# Reading a minibinder interface on a Sphingomonas HEPN domain protein

The starting design is a 63-residue minibinder that rests its second and third helices against a HEPN domain-containing protein from Sphingomonas.

Target sequence, possibly one domain of the protein: MSRTDGRAYARHLIDAAQHFLQSAVADYAPMTTEHRYYWTAISIELALKAWLSLVGFTDDQMRRTVGHDLAIARSLAEIEGLSFPDAAEPVLTLVHPFYMQGGFRRPNDVEWPAALLAQTLPFLTAFYAAISDTIAAVPPESVSAPATPT

Starting design: MTIKEEAQEFIDEIEEEIEINPSDDLETLLDLIKLFKENADDPTLKDAIKFEKKLFKILIKRF

Folding the sequences together gives this model.
Amino acid sequence: MSRTDGRAYARHLIDAAQHFLQSAVADYAPMTTEHRYYWTAISIELALKAWLSLVGFTDDQMRRTVGHDLAIARSLAEIEGLSFPDAAEPVLTLVHPFYMQGGFRRPNDVEWPAALLAQTLPFLTAFYAAISDTIAAVPPESVSAPATPT
Amino acid sequence: MTIKEEAQEFIDEIEEEIEINPSDDLETLLDLIKLFKENADDPTLKDAIKFEKKLFKILIKRF
């Protein structure tokens, strides 16, 4: 049951990450670049947590150890075998301190560089697709068994 | 339903959820949907509102 829940939750989280990223990619006319960065930051958290859920982290473990800390999320996911794209490091570094403060709602003087985000979004799109494909590759037969007690 | 009416209905839903479970993520979403309402003559925002409603459901589950 927990493994089944972990795979299903990973699917939920990666689908959610892709939706947030798609909104940032779409760049609807009223959306600001700062807002696109915020949706992107949420998408990164969700994608990293999807990997952690797939490898056995519970939602409670992720809340307790990660919360909104993208650096810890990234570090834990890489310990568990995920390779975060180097091309996305500058965006991760930029958003991380603001995302930890409860999103981007505190006043800031950042000029949220649109070109950096535009360069990064295709790499994140491919990264999330690879995570999604990995989750989908889990055999369906593994989803019906009760969890082993230990 | 018009884009403006859909946006307003969604604003009301988000505001009700914020009263129950305050969230910076929901406040940010609220700001975006208010901008959609102000620009409701853009027909692409109908699909945008549908997408953001999916994001709303994700956000309320994270709390």

Helix 2 lies across target Pro30, Tyr38 and Trp39, and its Asp31 forms a salt bridge with target Arg105. Helix 3 runs from target Tyr28 past His19 and Phe20 to Glu45. Residues belong to the binder unless assigned to the target.

All structures and substitution effects here are computed, inferred from how a model rates the predicted interface, and none is measured.

## p.Asp24Ser/p.Phe36Leu

Problem: What happens when helix 2 gives up both a charge and an aromatic ring?

Solution: Predicted binding is greatly reduced. Asp24 originally lies against target Gly102 and Arg105, and Phe36 against target Tyr28 and Pro30. The mutant cannot be placed reliably, and either substitution could be responsible.

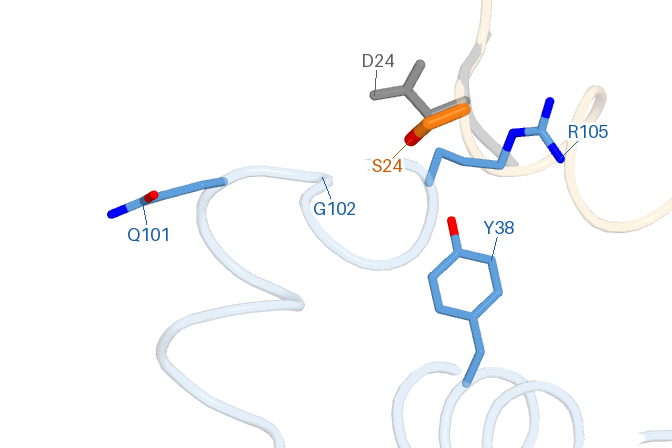
The p.Asp24Ser site, with the old side chain gray, the new one orange, and target Tyr38, Gly102 and Arg105 blue. In every panel, a dashed line is a polar contact in that particular model; a bond that most other predictions lack is treated as absent in the text.

## p.Ala48Leu

Problem: How does a larger hydrophobic side chain fare at position 48 of helix 3?

Solution: The mutant is predicted to bind far more weakly. Ala48 sets its methyl group against target Tyr28. Leucine gives no dependable binding pose, perhaps because there is too little room beside that ring.

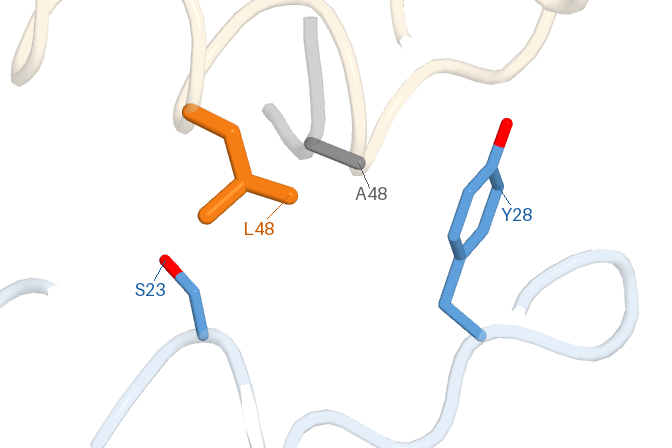
Position 48 in p.Ala48Leu, beside target Ser23 and Tyr28.

## p.Leu32Pro

Problem: What does proline do in place of Leu32, within helix 2?

Solution: It brings a large predicted loss. Leu32 nestles among target Met31, His35 and Trp39, whereas the mutant's placement is uncertain. Proline lacks both leucine's reach and a backbone amide hydrogen, so it probably sacrifices packing and disturbs the helix.

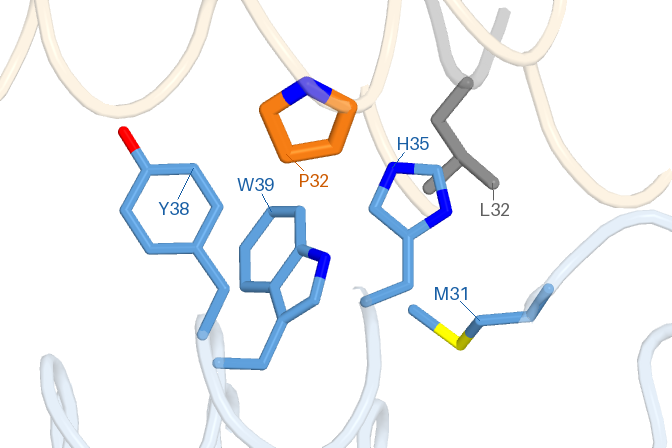
Target Met31, His35, Tyr38 and Trp39 around p.Leu32Pro.

## p.Thr28Gln/p.Leu59Val

Problem: What follows from lengthening a polar side chain in helix 2 while shortening a hydrophobic one in helix 3?

Solution: Predicted affinity is lower. Gln28 keeps threonine's contacts with target Tyr38 and Trp39 and adds a hydrogen bond to target His35. Val59, like leucine, meets target Phe20. These contacts do not explain the loss, though valine may cover the ring less well.

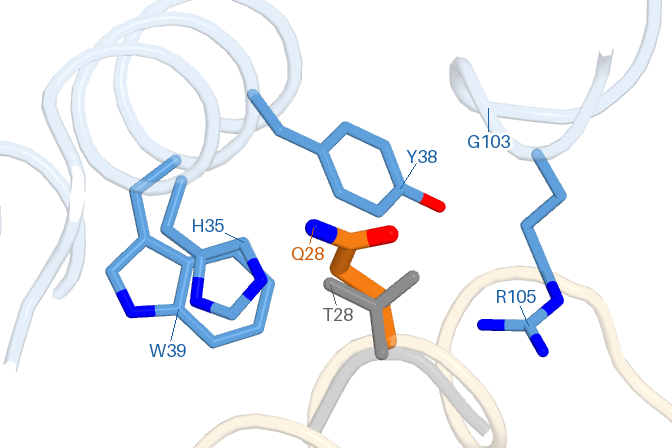
The p.Thr28Gln substitution near target His35, Tyr38 and Trp39.

## p.Leu45Tyr/p.Leu55Ala

Problem: How does helix 3 respond when one leucine grows and another shrinks?

Solution: Predicted binding is reduced. Tyr45 retains target Pro30 but loses target Tyr28. Leu55 spans target His19, Phe20 and Trp39; alanine packs against only the phenylalanine, with a backbone hydrogen bond to the histidine. Lys54 and Ile58 pick up target His19, while Asp25 loses its backbone hydrogen bond to target Tyr38. Thinner hydrophobic coverage is a plausible cause.

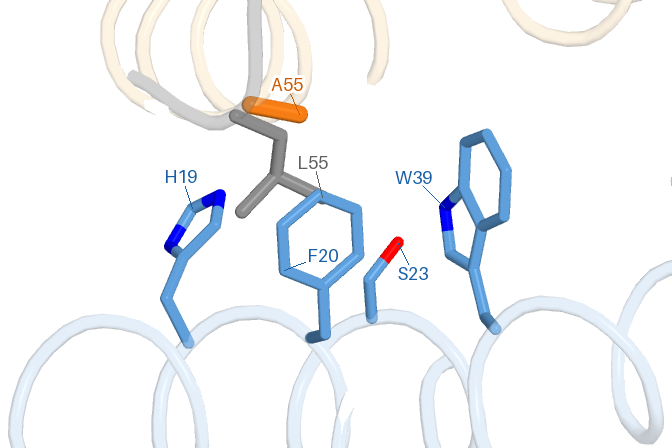
A view of p.Leu55Ala with target His19, Phe20 and Trp39.

## p.Thr28Ser/p.Arg62Glu

Problem: Suppose helix 2 sheds a methyl group and a charge at the end of helix 3 is reversed. Which way does the prediction move?

Solution: This mutant is predicted to bind more tightly and becomes the running best. Arg62 forms a salt bridge with target Glu45 and hydrogen bonds with target His68 and Tyr99. Glu62 instead hydrogen-bonds to target Tyr9 and His12 and leans on target Tyr9 and Leu13, despite the like charge of target Asp59 nearby.

Ser28 keeps target Tyr38 but leaves target Trp39. Elsewhere, Phe63 gains target Ile42 and Leu35 loses target Pro30. Tyrosine and histidine can both donate hydrogen bonds to a carboxylate, which may help, but neither substitution can be credited alone.

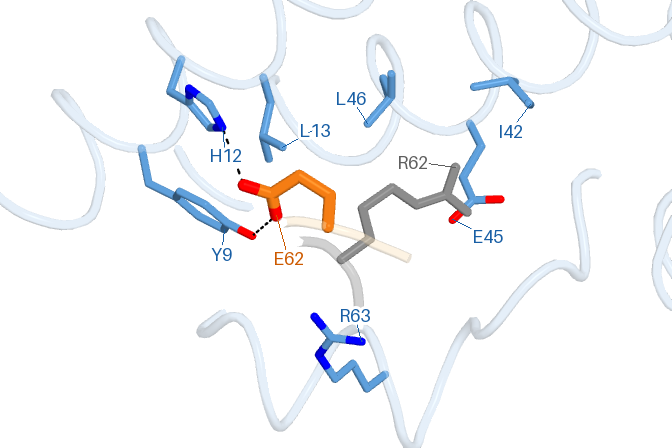
The p.Arg62Glu site among target Tyr9, His12, Leu13 and Glu45.

## p.Ser28Leu

Problem: With Ser28 and Glu62 carried forward, what does leucine do at position 28?

Solution: The result is a predicted loss. Both side chains touch target Tyr38, so the contacts offer no clear reason. Leucine's added bulk finds no new partner, and this site may prefer something small and polar.

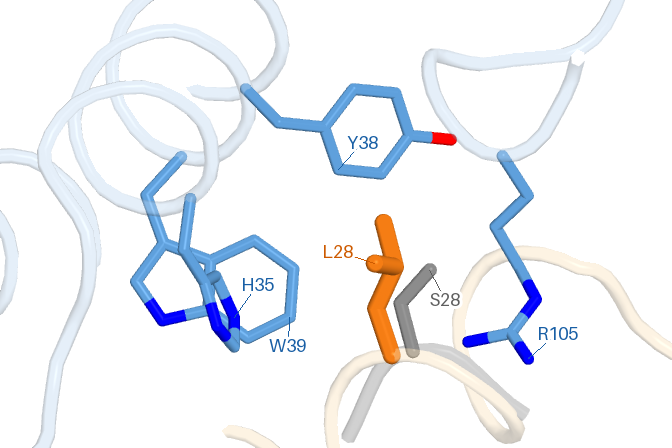
Target His35, Tyr38, Trp39 and Arg105 surrounding p.Ser28Leu.

## p.Phe36Ile

Problem: What comes of exchanging the ring at position 36 of helix 2 for a branched aliphatic group?

Solution: Predicted affinity is much lower. Phe36 rests on target Tyr28 and Pro30, while isoleucine only grazes the proline. Aromatic faces pack well against proline and tyrosine, so shape seems to matter as well as hydrophobicity at this target loop.

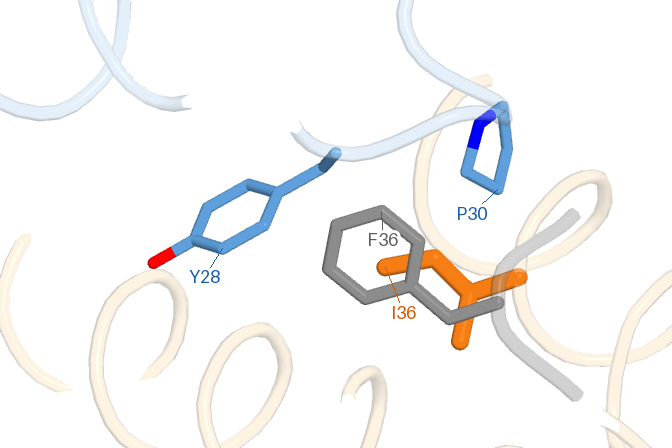
The p.Phe36Ile substitution beside target Tyr28 and Pro30.

## p.Leu59Asp

Problem: How does a carboxylate fare at position 59 of helix 3?

Solution: Predicted binding is sharply reduced. Leu59 lies against target Phe20, and with aspartate no trustworthy pose emerges. A charge there would probably have to shed water without finding a polar partner.

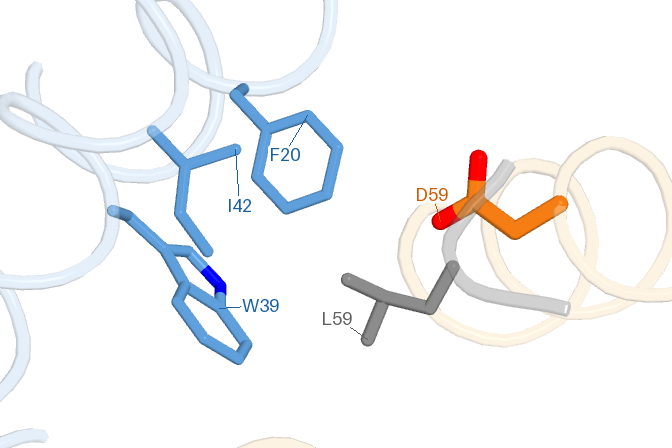
The p.Leu59Asp mutant overlaid on the earlier pose, with target Phe20, Trp39 and Ile42.

## p.Lys61Asn

Problem: What if Lys61, late in helix 3, becomes a shorter, neutral asparagine?

Solution: The mutant is predicted to bind more weakly. Lysine reaches target His12, whereas asparagine, perhaps too short, makes no consistent contact. Glu62 also stops packing against target Tyr9. Its separation from target Asp59 and a new salt bridge between Glu27 and target Arg105 apparently do not compensate.

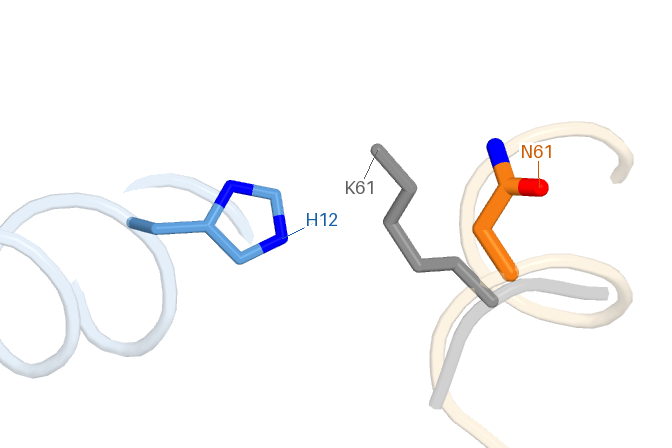
Target His12 alongside p.Lys61Asn.

## p.Phe51Tyr

Problem: What does adding a hydroxyl to Phe51 in helix 3 do?

Solution: It causes a large predicted loss. Phenylalanine contacts target His19, Gln22 and Ser23, but tyrosine keeps only the glutamine. The longer, more polar side chain may be hard to accommodate against this target helix.

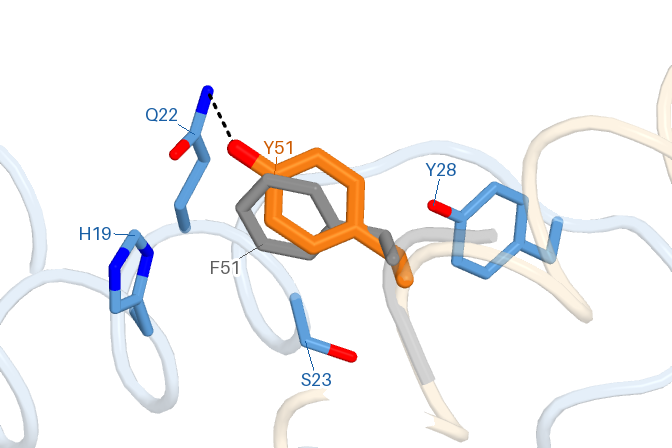
A view of p.Phe51Tyr with target His19, Gln22, Ser23 and Tyr28.

## p.Leu32Arg

Problem: Arginine is long, charged and comfortable in helices. How does it fare at position 32?

Solution: Predicted affinity is far lower. In the running best, Leu32 sits against target Met31 and His35; the mutant has no well-defined placement. Together with the proline result, this suggests that the site needs nonpolar packing as well as an intact helix.

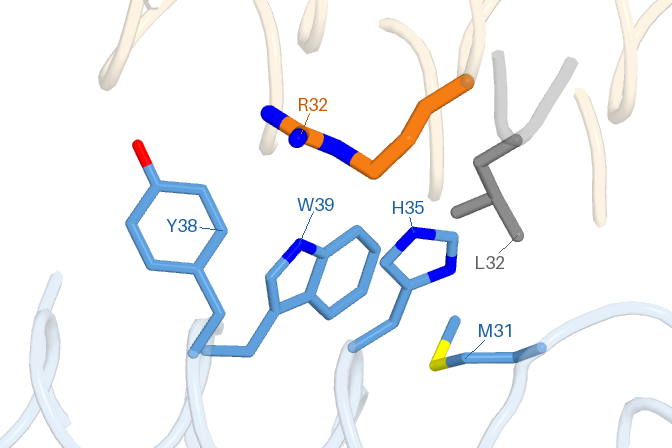
The p.Leu32Arg site amid target Met31, His35, Tyr38 and Trp39.

## p.Leu59Ile/p.Phe63Arg

Problem: What happens when Leu59 becomes its isomer and the terminal ring gives way to a positive charge?

Solution: Predicted binding is greatly reduced. Beforehand, Leu59 meets target Phe20, and Phe63, just beyond helix 3, contacts target Ile42, Glu45, Leu46 and His68. Afterwards the pose is unreliable. Arginine may suit that partly hydrophobic patch poorly, but isoleucine's different branching could also contribute.

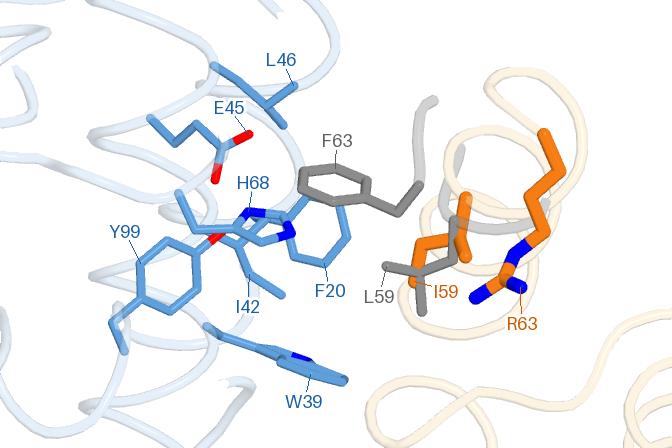
The p.Leu59Ile/p.Phe63Arg mutant superimposed on the earlier pose, with target Phe20, Ile42, Glu45, Leu46 and His68.

## p.Ala48Leu

Problem: How does leucine at position 48 behave in a binder that carries Ser28 and Glu62?

Solution: Again, the mutant is predicted to bind far more weakly. Ala48 still abuts target Tyr28, and leucine again leaves the placement uncertain. The same result in both backgrounds strengthens the inference that space is tight.

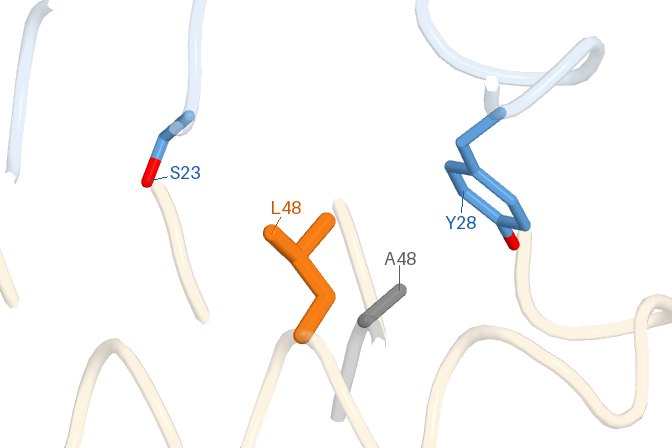
Target Ser23 and Tyr28 next to p.Ala48Leu.

## p.Phe51Ala

Problem: What does removing the ring from Phe51 in helix 3 do?

Solution: Predicted affinity is higher, and this mutant becomes the running best. Alanine gives up target His19, Gln22 and Ser23 and merely brushes target Tyr28, so the contacts alone do not explain the gain. Given the tyrosine result, bulk here may hinder the seating of the helix.

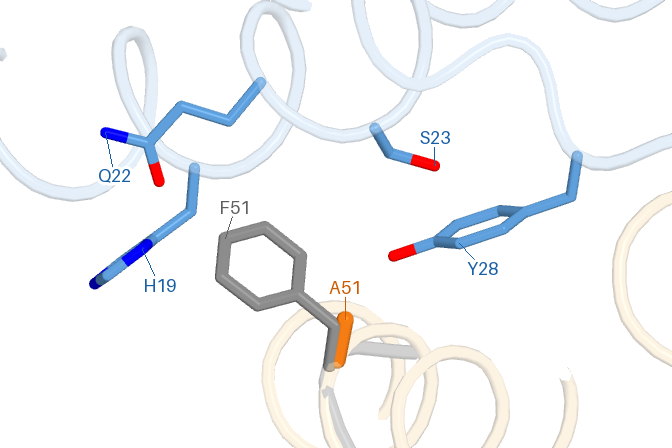
The p.Phe51Ala substitution near target His19, Gln22, Ser23 and Tyr28.

## p.Phe63Ala

Problem: With Ala51 carried forward, what does the same truncation do at the terminal Phe63?

Solution: The predicted loss is large. The ring engages target Ile42, Glu45, Leu46 and His68, while alanine holds no lasting contact. Although Ser28 gains contact with target Trp39, the binder appears to have lost an anchor.

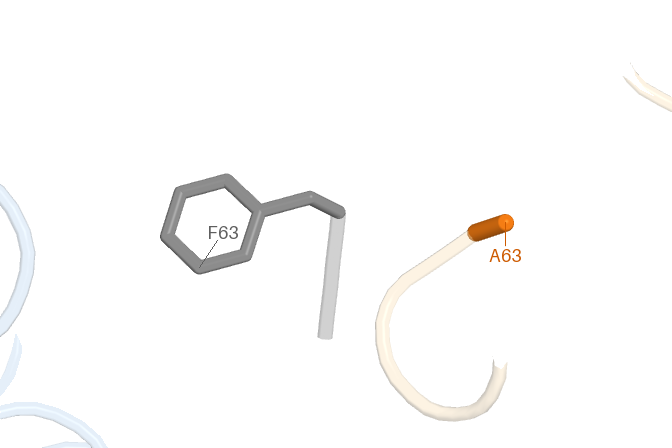
The p.Phe63Ala site, with the old binder overlaid on the new pose.

## p.Glu52Ser/p.Phe63Gln

Problem: How do neutral polar side chains fare in the middle of helix 3 and at the terminus?

Solution: Predicted binding is much reduced. Glu52 hydrogen-bonds to target Ser23 and Trp39, and Phe63 covers the patch around target Ile42. The mutant yields no reliable pose. Serine may be too short and glutamine too polar, but their effects cannot be separated.

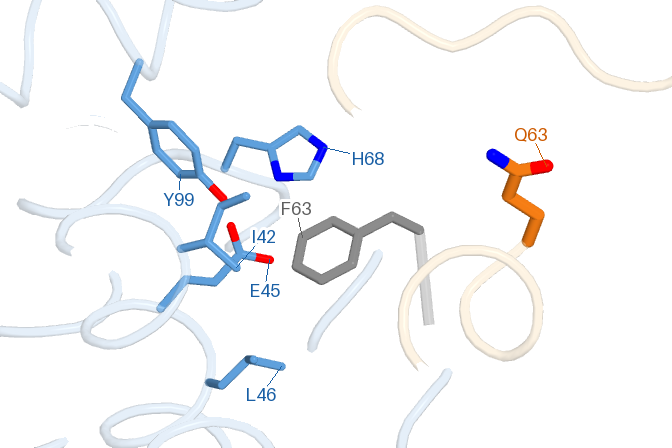
The p.Phe63Gln site, with the mutant laid over the earlier pose, near target Ile42, Glu45, Leu46 and His68.

## p.Asp25Gln/p.Leu45Phe

Problem: What results from a longer, neutral residue early in helix 2 and an aromatic one early in helix 3?

Solution: Predicted affinity is far lower. Asp25 hydrogen-bonds to target Tyr38, whereas Gln25 does so through its backbone. Phe45 keeps leucine's contact with target Pro30, but Asn39 loses its own, and Ser28 gains target Trp39. Either the missing carboxylate or crowding near the target loop might be responsible.

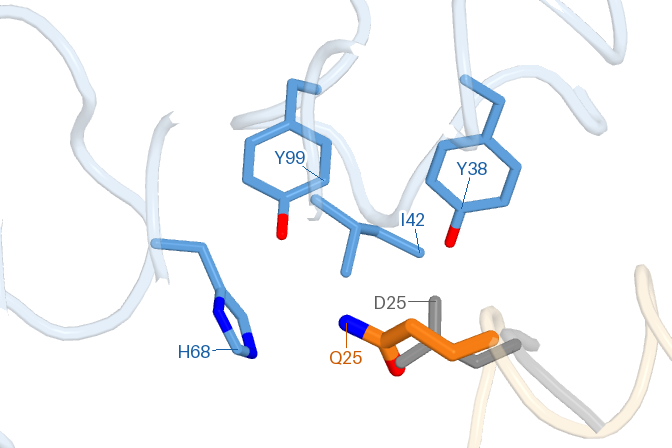
Target Tyr38, Ile42, His68 and Tyr99 around p.Asp25Gln.

## What this target wants from a binder

The best design overall carries p.Thr28Ser/p.Phe51Ala/p.Arg62Glu. Its interface is modelled with confidence, and it is predicted to bind far more tightly than the starting design.

Final design: MTIKEEAQEFIDEIEEEIEINPSDDLESLLDLIKLFKENADDPTLKDAIKAEKKLFKILIKEF

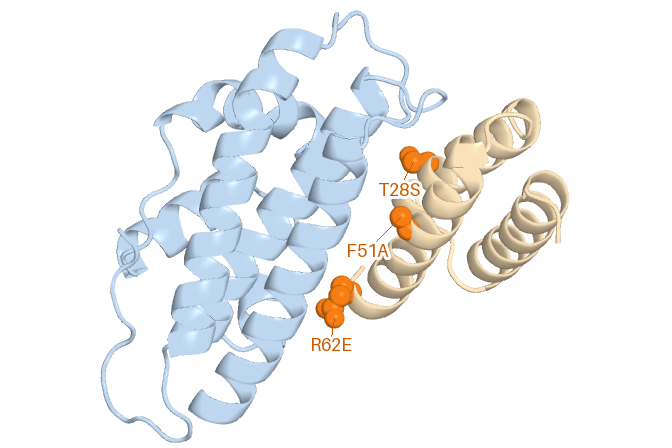
The whole final complex, with the target pale blue, the binder pale orange and the side chains that differ from the start as orange spheres.

The predictions favor nonpolar anchors of particular shapes: Leu32 against target Met31 and His35, Phe36 on target Tyr28 and Pro30, Leu59 on target Phe20, and Phe63 beside target Ile42 and Leu46. Leu45 and Leu55 also seem worth keeping, although the evidence comes only from paired substitutions.

Around these anchors, the favored design sets Lys61 against target His12 and matches carboxylates to donors: Asp25 to target Tyr38, Asp31 to target Arg105, Glu52 to target Ser23 and Trp39, and Glu62 to target Tyr9 and His12. No mutant isolates the contribution of any one of these acids.

Elsewhere the predictions favor small side chains, with serine at 28 and alanine at 48 and 51. They argue against bulk at those sites, proline or arginine at 32, aspartate at 59, and removing the rings at 36 and 63.